Client: What is the starting design, and how does it sit?

Consultant: It is a nanobody against a DUF4157 domain-containing protein from Paenibacillus. All the structures and binding outcomes here come from computation, and none from experiment.

Client: The target sequence is: MQLREVKRLAEQAGVGLDGVKIKIIRDPEMLDVPFAGWANPNGKEIQLYPNAFINEEQLIKTLAHERTHIFQVRIYGHAADDSMLRLFEDGAYGIEDTFWDYFKKKGN

The starting nanobody is: QVQLQESGGGLVQAGGSLRLSCAASGSVSSINTAGWYRQAPGKQREFVAISAGESTNYAGSVKGRFTISRDNAKNTVYLQMNSLEPEDTAVYYCNVIVPDGGYWGQGTQVTVSA

Computed backbone of the complex, before any changes:
């Protein structure tokens, strides 16, 4: 999937990407990794891995998930321990359905 | 766009209690991640409490005395502060992450006298 299409789907889902670089990871050695996305602790980059592109639902949920991490890092800083990291993940998972439901309501 | 307004601060004797409120207004559908920070005069802002999903976490200095909670029907975040100590004196700031972004409040003063 091309970067232009990713940005179009993010817009349709209401995922704001202002000030965030999107990098699509296409390395063959990364085809089997179990994770779909990564938010750079610098608060300015999201990486999308092959598992993000299984279907539109997975892509939109991954975008919403990693965008949440971008705001968590900008507001709370880097998660300093496993307890805070787990809490950030709970928050990011908790927001996924909101963005997917919004995307579906727009006839997608 | 969301605006946050803290309230419930004030002057209290050591050992007392206060409940801080943080009301979110504007385009708010639900509060997903919320937290409290505080800043004492001459010190750096420090973490107090965070709620995300069904998980909570606290700074060690307040664990067992402070409780963060949310009322999503009212778009409001609370910090119940019990057994207050003079070292808890600070400006308390709330923050939230909602579907359209992350936001900070303006702060409310808490002063704990000996």
């Amino acid at each position: 999937m091309q970067l232009r299409e990713v940005k179009r789907l993010a817009e349709q889902a209401g995922v704001g990407l202002d000030g965030v670089k999107i990098k699509i990871i296409r390395d063959p050695e990364m085809l089997d990794v179990p994770f779909a996305g990564w938010a750079n602790p610098n608060g300015k980059e999201i990486q999308l891995y092959p598992n993000a592109f299984i279907n539109e639902e997975q892509l939109i949920k991954t975008l919403a998930h990693e965008r949440t991490h971008i705001f968590q890092v900008r507001i709370y800083g880097h998660a300093a321990d496993d307890s805070m990291l787990r809490l950030f993940e709970d928050g990011a998972y908790g927001i996924e359905d909101t963005f997917w439901d919004y995307f579906k309501k727009k006839g997608n | 766009q969301v605006q946050l307004q803290e309230s419930g601060g004030g002057l209290v004797q050591a050992g007392g209690s206060l409940r801080l409120s943080c009301a979110a207004s504007g385009s708010v559908s639900s509060i997903n991640t919320a937290g409290w920070y505080r800043q004492a005069p001459g010190k750096q802002r420090e973490f107090v409490a965070i709620s995300a999903g069904e998980s909570t976490n606290y700074a060690g200095s307040v664990k067992g005395r402070f409780t963060i909670s949310r009322d999503n029907a009212k778009n409001t975040v609370y910090l119940q502060m019990n057994s207050l100590e003079p070292e808890d004196t600070a400006v308390y700031y709330c923050n939230v992450i909602v579907p359209d972004g992350g936001y900070w409040g303006q702060g409310t003063q808490v002063t704990v006298s000996a």

Consultant: Numbering runs sequentially along each chain, not by an antibody scheme. The nanobody covers a mostly helical surface. Its Ile50, in CDR2, lies against the target's Tyr76, Met84, Leu87 and Phe88. In CDR3, Asn95 hydrogen-bonds to target Tyr76, Ile97 meets Phe71, Gln72 and Ile75, and Pro99 rests on Thr98 and Phe99. Asn32 in CDR1 bonds to the backbone of target Gly91, and framework residues Tyr37, Phe47 and Trp104 also make contact. This is our first template, the best design so far, against which a mutation is judged.

Client: The first round is Ser55Asp, in CDR2. What happens?

Consultant: Predicted binding is about the same, so the template stays. Ser55 touches target Leu87 and hydrogen-bonds to Asp90. Aspartate keeps the Leu87 contact but trades the bond for a like charge near Asp90, and the binder's Pro99 loses its backbone bond to Arg67. The contacts don't explain why this costs so little.

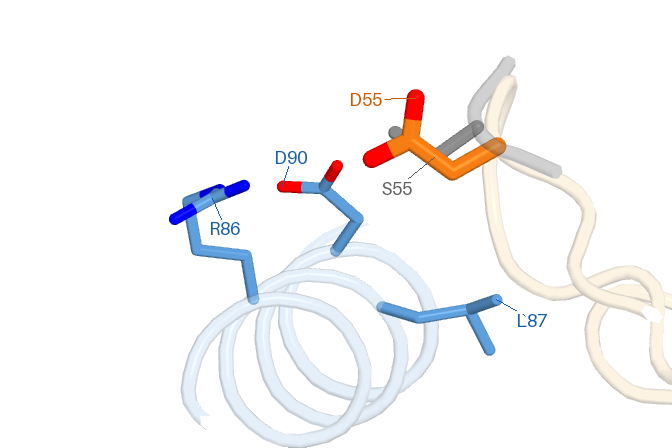
Ser55Asp near target Arg86, Leu87 and Asp90, with the old side chain gray, the new one orange and target residues blue. Dashes in these pictures mark polar contacts in a single prediction; only those that persist from model to model count as bonds in the text.

Client: And Gly101Leu, in CDR3?

Consultant: It is predicted to bind more weakly. Gly101 only grazes the target's Arg67 and Phe71, and the leucine variant cannot be placed reliably. The loop may need glycine's flexibility.

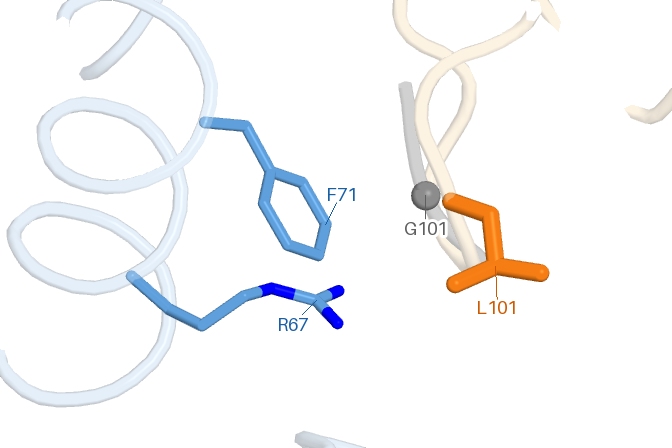
Gly101Leu with target Arg67 and Phe71.

Client: What about Thr33Trp, in CDR1?

Consultant: Weaker binding is predicted. Thr33 sits against target Tyr76, while tryptophan leaves the binding position uncertain. Its large ring system plausibly has too little room.

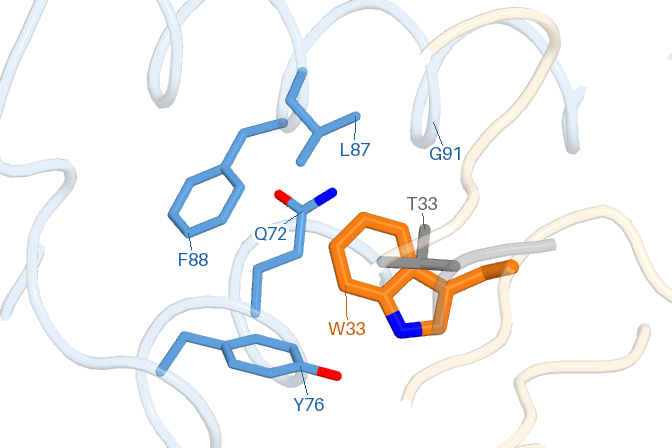
Thr33Trp among target Gln72, Tyr76, Leu87, Phe88 and Gly91.

Client: How do Gly53Asn and Asn57Lys fare together, both in CDR2?

Consultant: The pair is predicted to bind more tightly and becomes the template. Asn53 rests against target Asp90, which glycine hardly reached. Lys57 keeps asparagine's hydrogen bond to Ser83, lies along Met84 and forms a salt bridge with Asp81, as suits a long, positive side chain. The binder's Ile97 loses contact with Ile75. Either mutation, or both, could account for the gain.

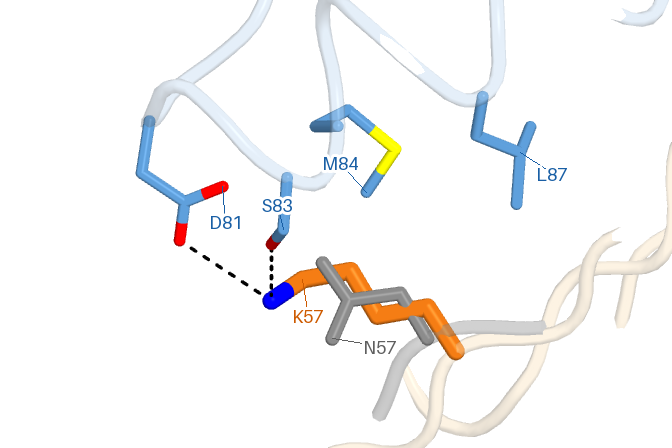
Asn57Lys with target Asp81, Ser83, Met84 and Leu87.

Client: What does Gly102Pro do in CDR3?

Consultant: The prediction is weaker binding. Proline settles against target Phe71 and Ile75, which glycine only brushed. The binder's Ile97 also regains Ile75, and Asn53 bonds to the Asp90 backbone. These gains don't explain the loss, though proline's rigid ring may strain the loop.

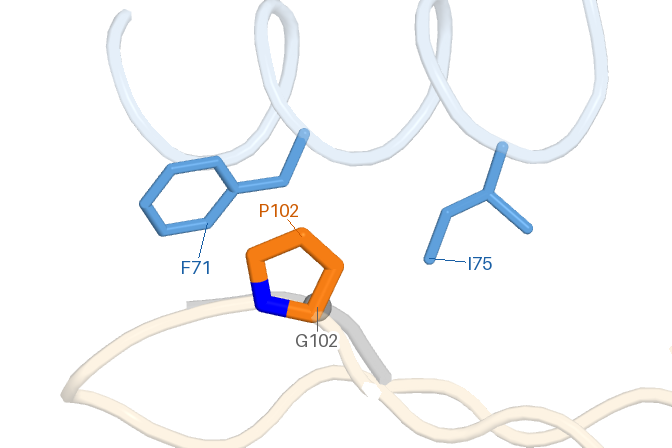
Gly102Pro beside target Phe71 and Ile75.

Client: And Asn53Asp?

Consultant: That is predicted to bind far more weakly. Asn53 lies against target Asp90, and with aspartate no dependable arrangement emerges. The two residues are similar in size, so repulsion from Asp90 is the likely cause.

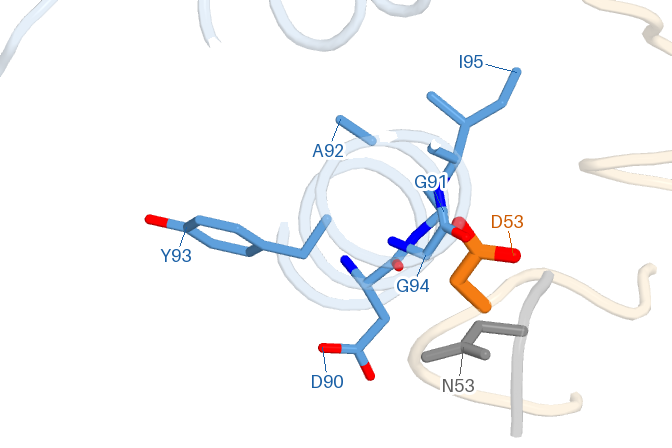
Asn53Asp laid onto the earlier design's pose, near target Asp90, Gly91 and Gly94.

Client: How about Tyr103His, in CDR3?

Consultant: Tighter binding is predicted, and the mutation joins the template. Both side chains only skim target Ile75, so the effect seems indirect. The binder's Thr33 gains a hydrogen bond to Gln72, its Gly35 backbone gains one to Tyr76, and its Ile97 exchanges contact with Tyr76 for Ile75. The smaller ring may let the nanobody settle differently.

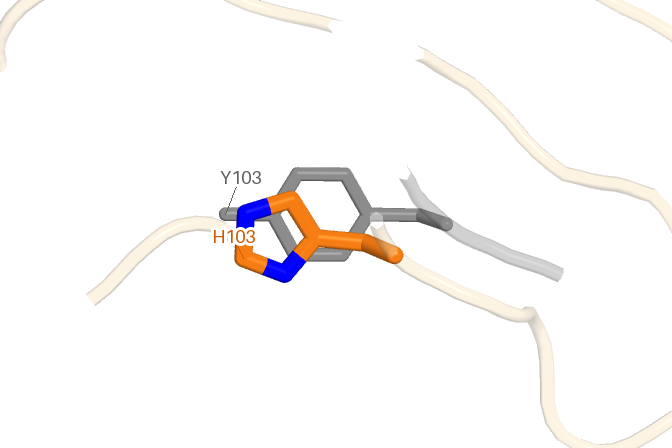
Tyr103His, with no target residue close enough to be drawn.

Client: What comes of Ser55Thr?

Consultant: The variant is predicted to bind more weakly. Threonine keeps serine's backbone and side-chain hydrogen bonds to target Asp90 and its contact with Leu87, but no longer nestles against Asp90. Since unbranched aspartate was tolerated earlier, branching next to the backbone may be the difficulty.

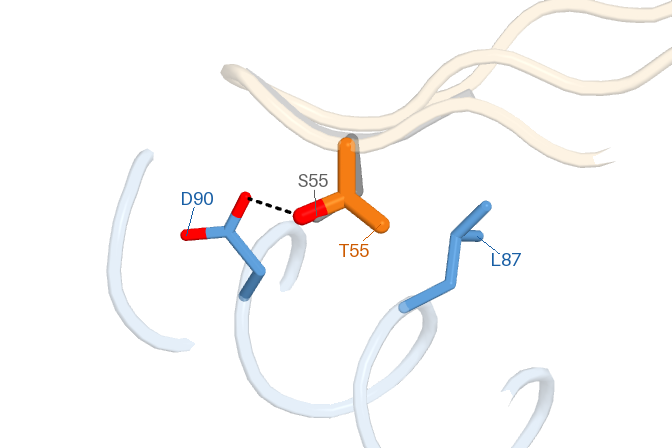
Ser55Thr with target Leu87 and Asp90.

Client: And Pro99Leu, in CDR3?

Consultant: It too is predicted to bind more weakly. In this template, Pro99 touches target Phe99 and makes backbone hydrogen bonds to Arg67 and Gly16. Leucine adds contact with Ile95 and Thr98 but loses the Gly16 bond. Proline may hold the loop in a shape worth more than extra hydrophobic contact.

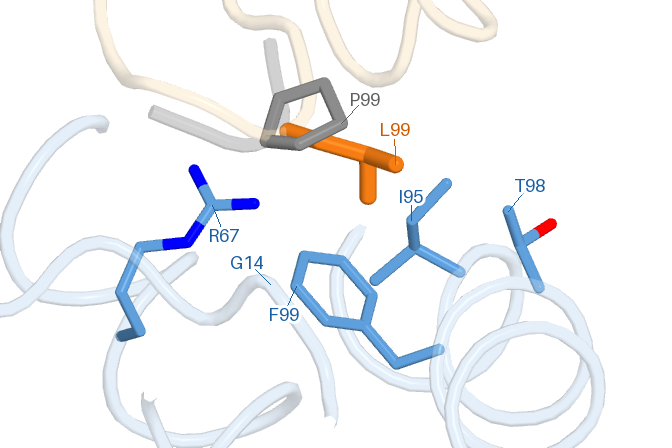
Pro99Leu near target Arg67, Ile95, Thr98 and Phe99.

Client: What does Asn32Tyr do in CDR1?

Consultant: Far weaker binding is predicted. Asn32 bonds to the backbone of target Gly91 and touches Gly91 and Ile95. Tyrosine gives up Gly91, lying along Gly94, Ile95 and Thr98 and bonding to Thr98. The binder also loses hydrogen bonds from Gly35 to Tyr76 and from Asn53 and Glu54 to Asp90. A short side chain probably lets it approach this glycine-bearing helix more closely.

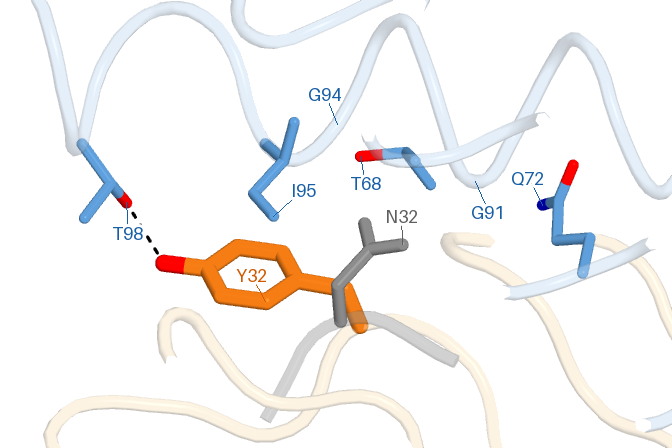
Asn32Tyr with target Gly91, Gly94, Ile95 and Thr98.

Client: How does Asn53Asp fare now that the template has His103?

Consultant: Again it is predicted to bind far more weakly. Here Asn53 hydrogen-bonds to target Asp90 and touches Asp90 and Gly94, while the aspartate variant has no trustworthy placement. Asparagine's amide can donate a hydrogen bond to a carboxylate, whereas another carboxylate would be expected to repel it.

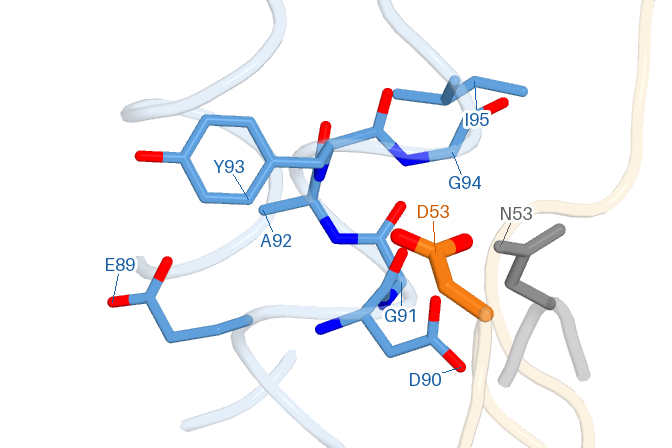
Asn53Asp overlaid on the earlier design's pose, near target Glu89, Asp90 and Gly94.

Client: And Glu54Arg, in CDR2?

Consultant: This is predicted to bind more tightly and is carried forward in the template. Either residue bonds to target Asp90 through its own backbone, and no salt bridge appears. The binder's Ile97 moves from Ile75 back to Tyr76, and the bonds Thr33 and Gly35 gained earlier disappear. Contacts don't account for the improvement, but swapping negative for positive near Asp90 plausibly helps at a distance.

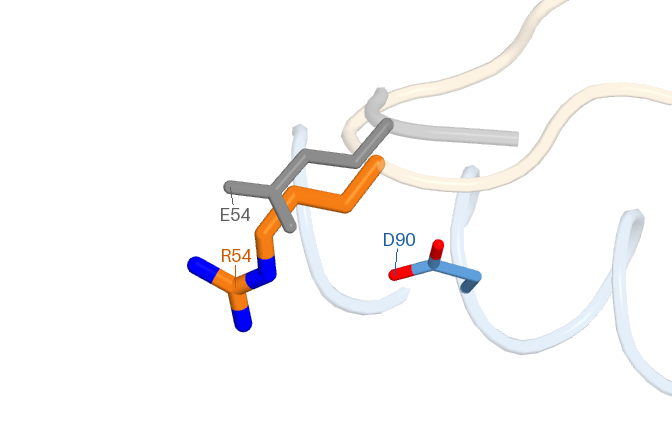
Glu54Arg beside target Asp90.

Client: What about Gly101Leu on this template?

Consultant: The prediction is far weaker binding. Leucine, like glycine, scarcely reaches target Phe71, and the binder's Ile97 even recovers Ile75. With no lost contact to blame, a need for glycine in the loop's backbone would fit both rounds with this mutation.

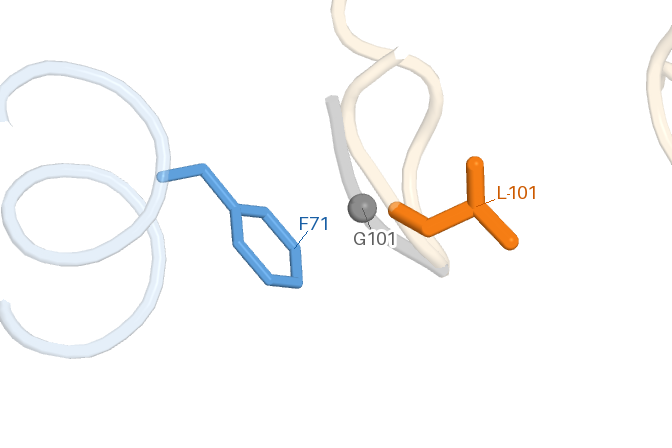
Gly101Leu near target Phe71.

Client: What happens with Asn53Gly and Pro99Gly together?

Consultant: They are predicted to bind more weakly. Gly53 loses asparagine's hydrogen bond and close contact with target Asp90. Gly99 keeps the backbone bond to Arg67 and adds one to Gly16, but leaves Phe99. The interface also shifts: among other changes, the binder's Val28 and Ser29 make new contacts, while its Thr33 and Phe47 leave Tyr76 and Met84. Both mutations remove side-chain contacts, and their effects can't be separated.

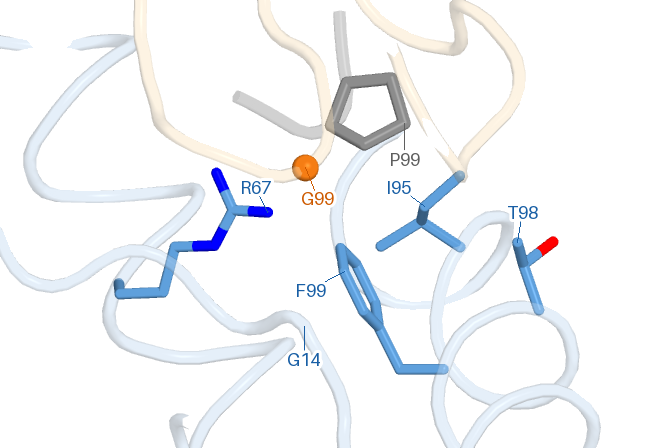
Pro99Gly with target Arg67, Ile95, Thr98 and Phe99.

Client: And Ile97Val, in CDR3?

Consultant: It is predicted to bind far more weakly. Ile97 reaches target Phe71, Gln72 and Tyr76. Valine, a carbon shorter, misses Tyr76, and new contacts from the binder's Asn32 to Gly91 and Thr33 to Gln72 don't compensate. Filling this hollow seems important, though losing Tyr76 can't be the whole story, since Ile97 also lost it with Tyr103His.

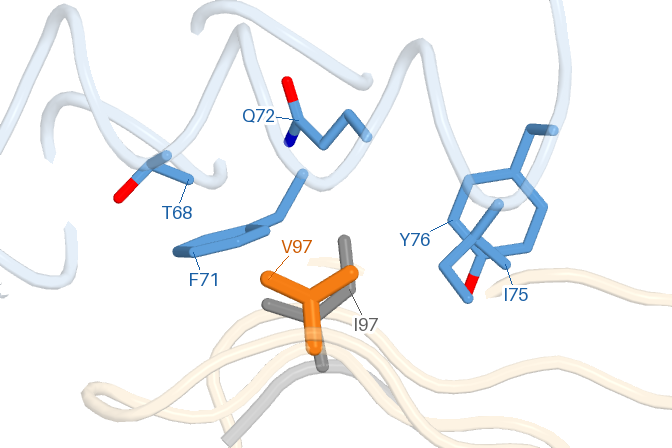
Ile97Val among target Phe71, Gln72, Ile75 and Tyr76.

Client: How does Asn32Tyr do with Arg54 present?

Consultant: Predicted binding is weaker. Tyrosine again trades the bond to the target's Gly91 backbone for one to Thr98, and touches Gly94 as well as Ile95. The binder's Asn53 now bonds to Asp90 through its backbone instead of its side chain, and Ala52 gains contact there. As before, the bulky ring appears to disturb CDR2 too.

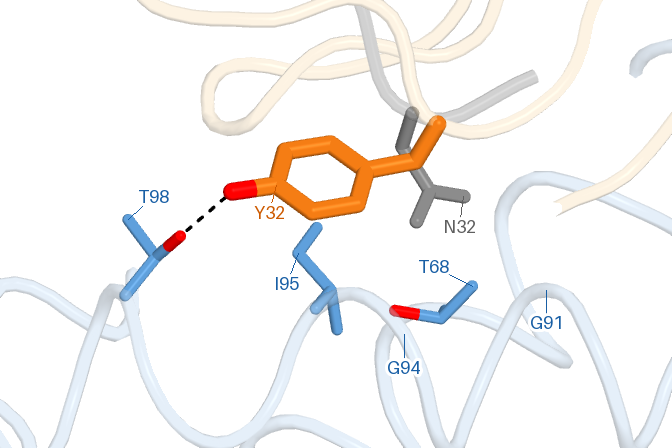
Asn32Tyr near target Gly91, Gly94, Ile95 and Thr98.

Client: Which design is best overall?

Consultant: The template carrying Gly53Asn, Glu54Arg, Asn57Lys and Tyr103His. It is predicted to bind far more tightly than the start, with moderate confidence in the modelled interface. Its sequence is: QVQLQESGGGLVQAGGSLRLSCAASGSVSSINTAGWYRQAPGKQREFVAISANRSTKYAGSVKGRFTISRDNAKNTVYLQMNSLEPEDTAVYYCNVIVPDGGHWGQGTQVTVSA

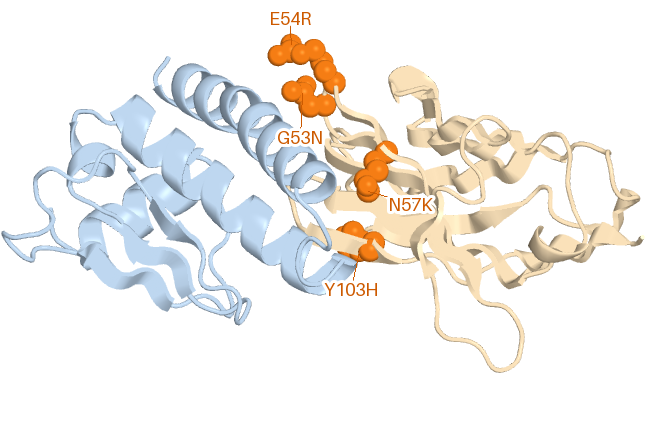
The whole final complex, with the target pale blue, the binder pale orange and side chains that differ from the start as orange spheres.

Client: So what does this target want from a binder?

Consultant: The predictions favor close hydrophobic cover of its helical face from Phe71 to Leu87. The binder supplies that with Ile97, where valine falls short, and with Ile50, Tyr37, Phe47, Asn95 and Trp104, which go unvaried.

Around the target's acidic Asp81 and Asp90, they favor hydrogen-bond donors and positive charge in CDR2: Asn53, Arg54, Ser55 and Lys57, though Lys57 is never assessed alone. Elsewhere the binder does best with compact Asn32 and Thr33, Pro99 beside target Phe99, glycines at 101 and 102, and histidine at 103.

They disfavor aspartate at binder position 53, large aromatics at 32 and 33, threonine at 55, leucine at 99 or 101, and proline at 102. On this surface, added contact alone is a poor guide to predicted binding.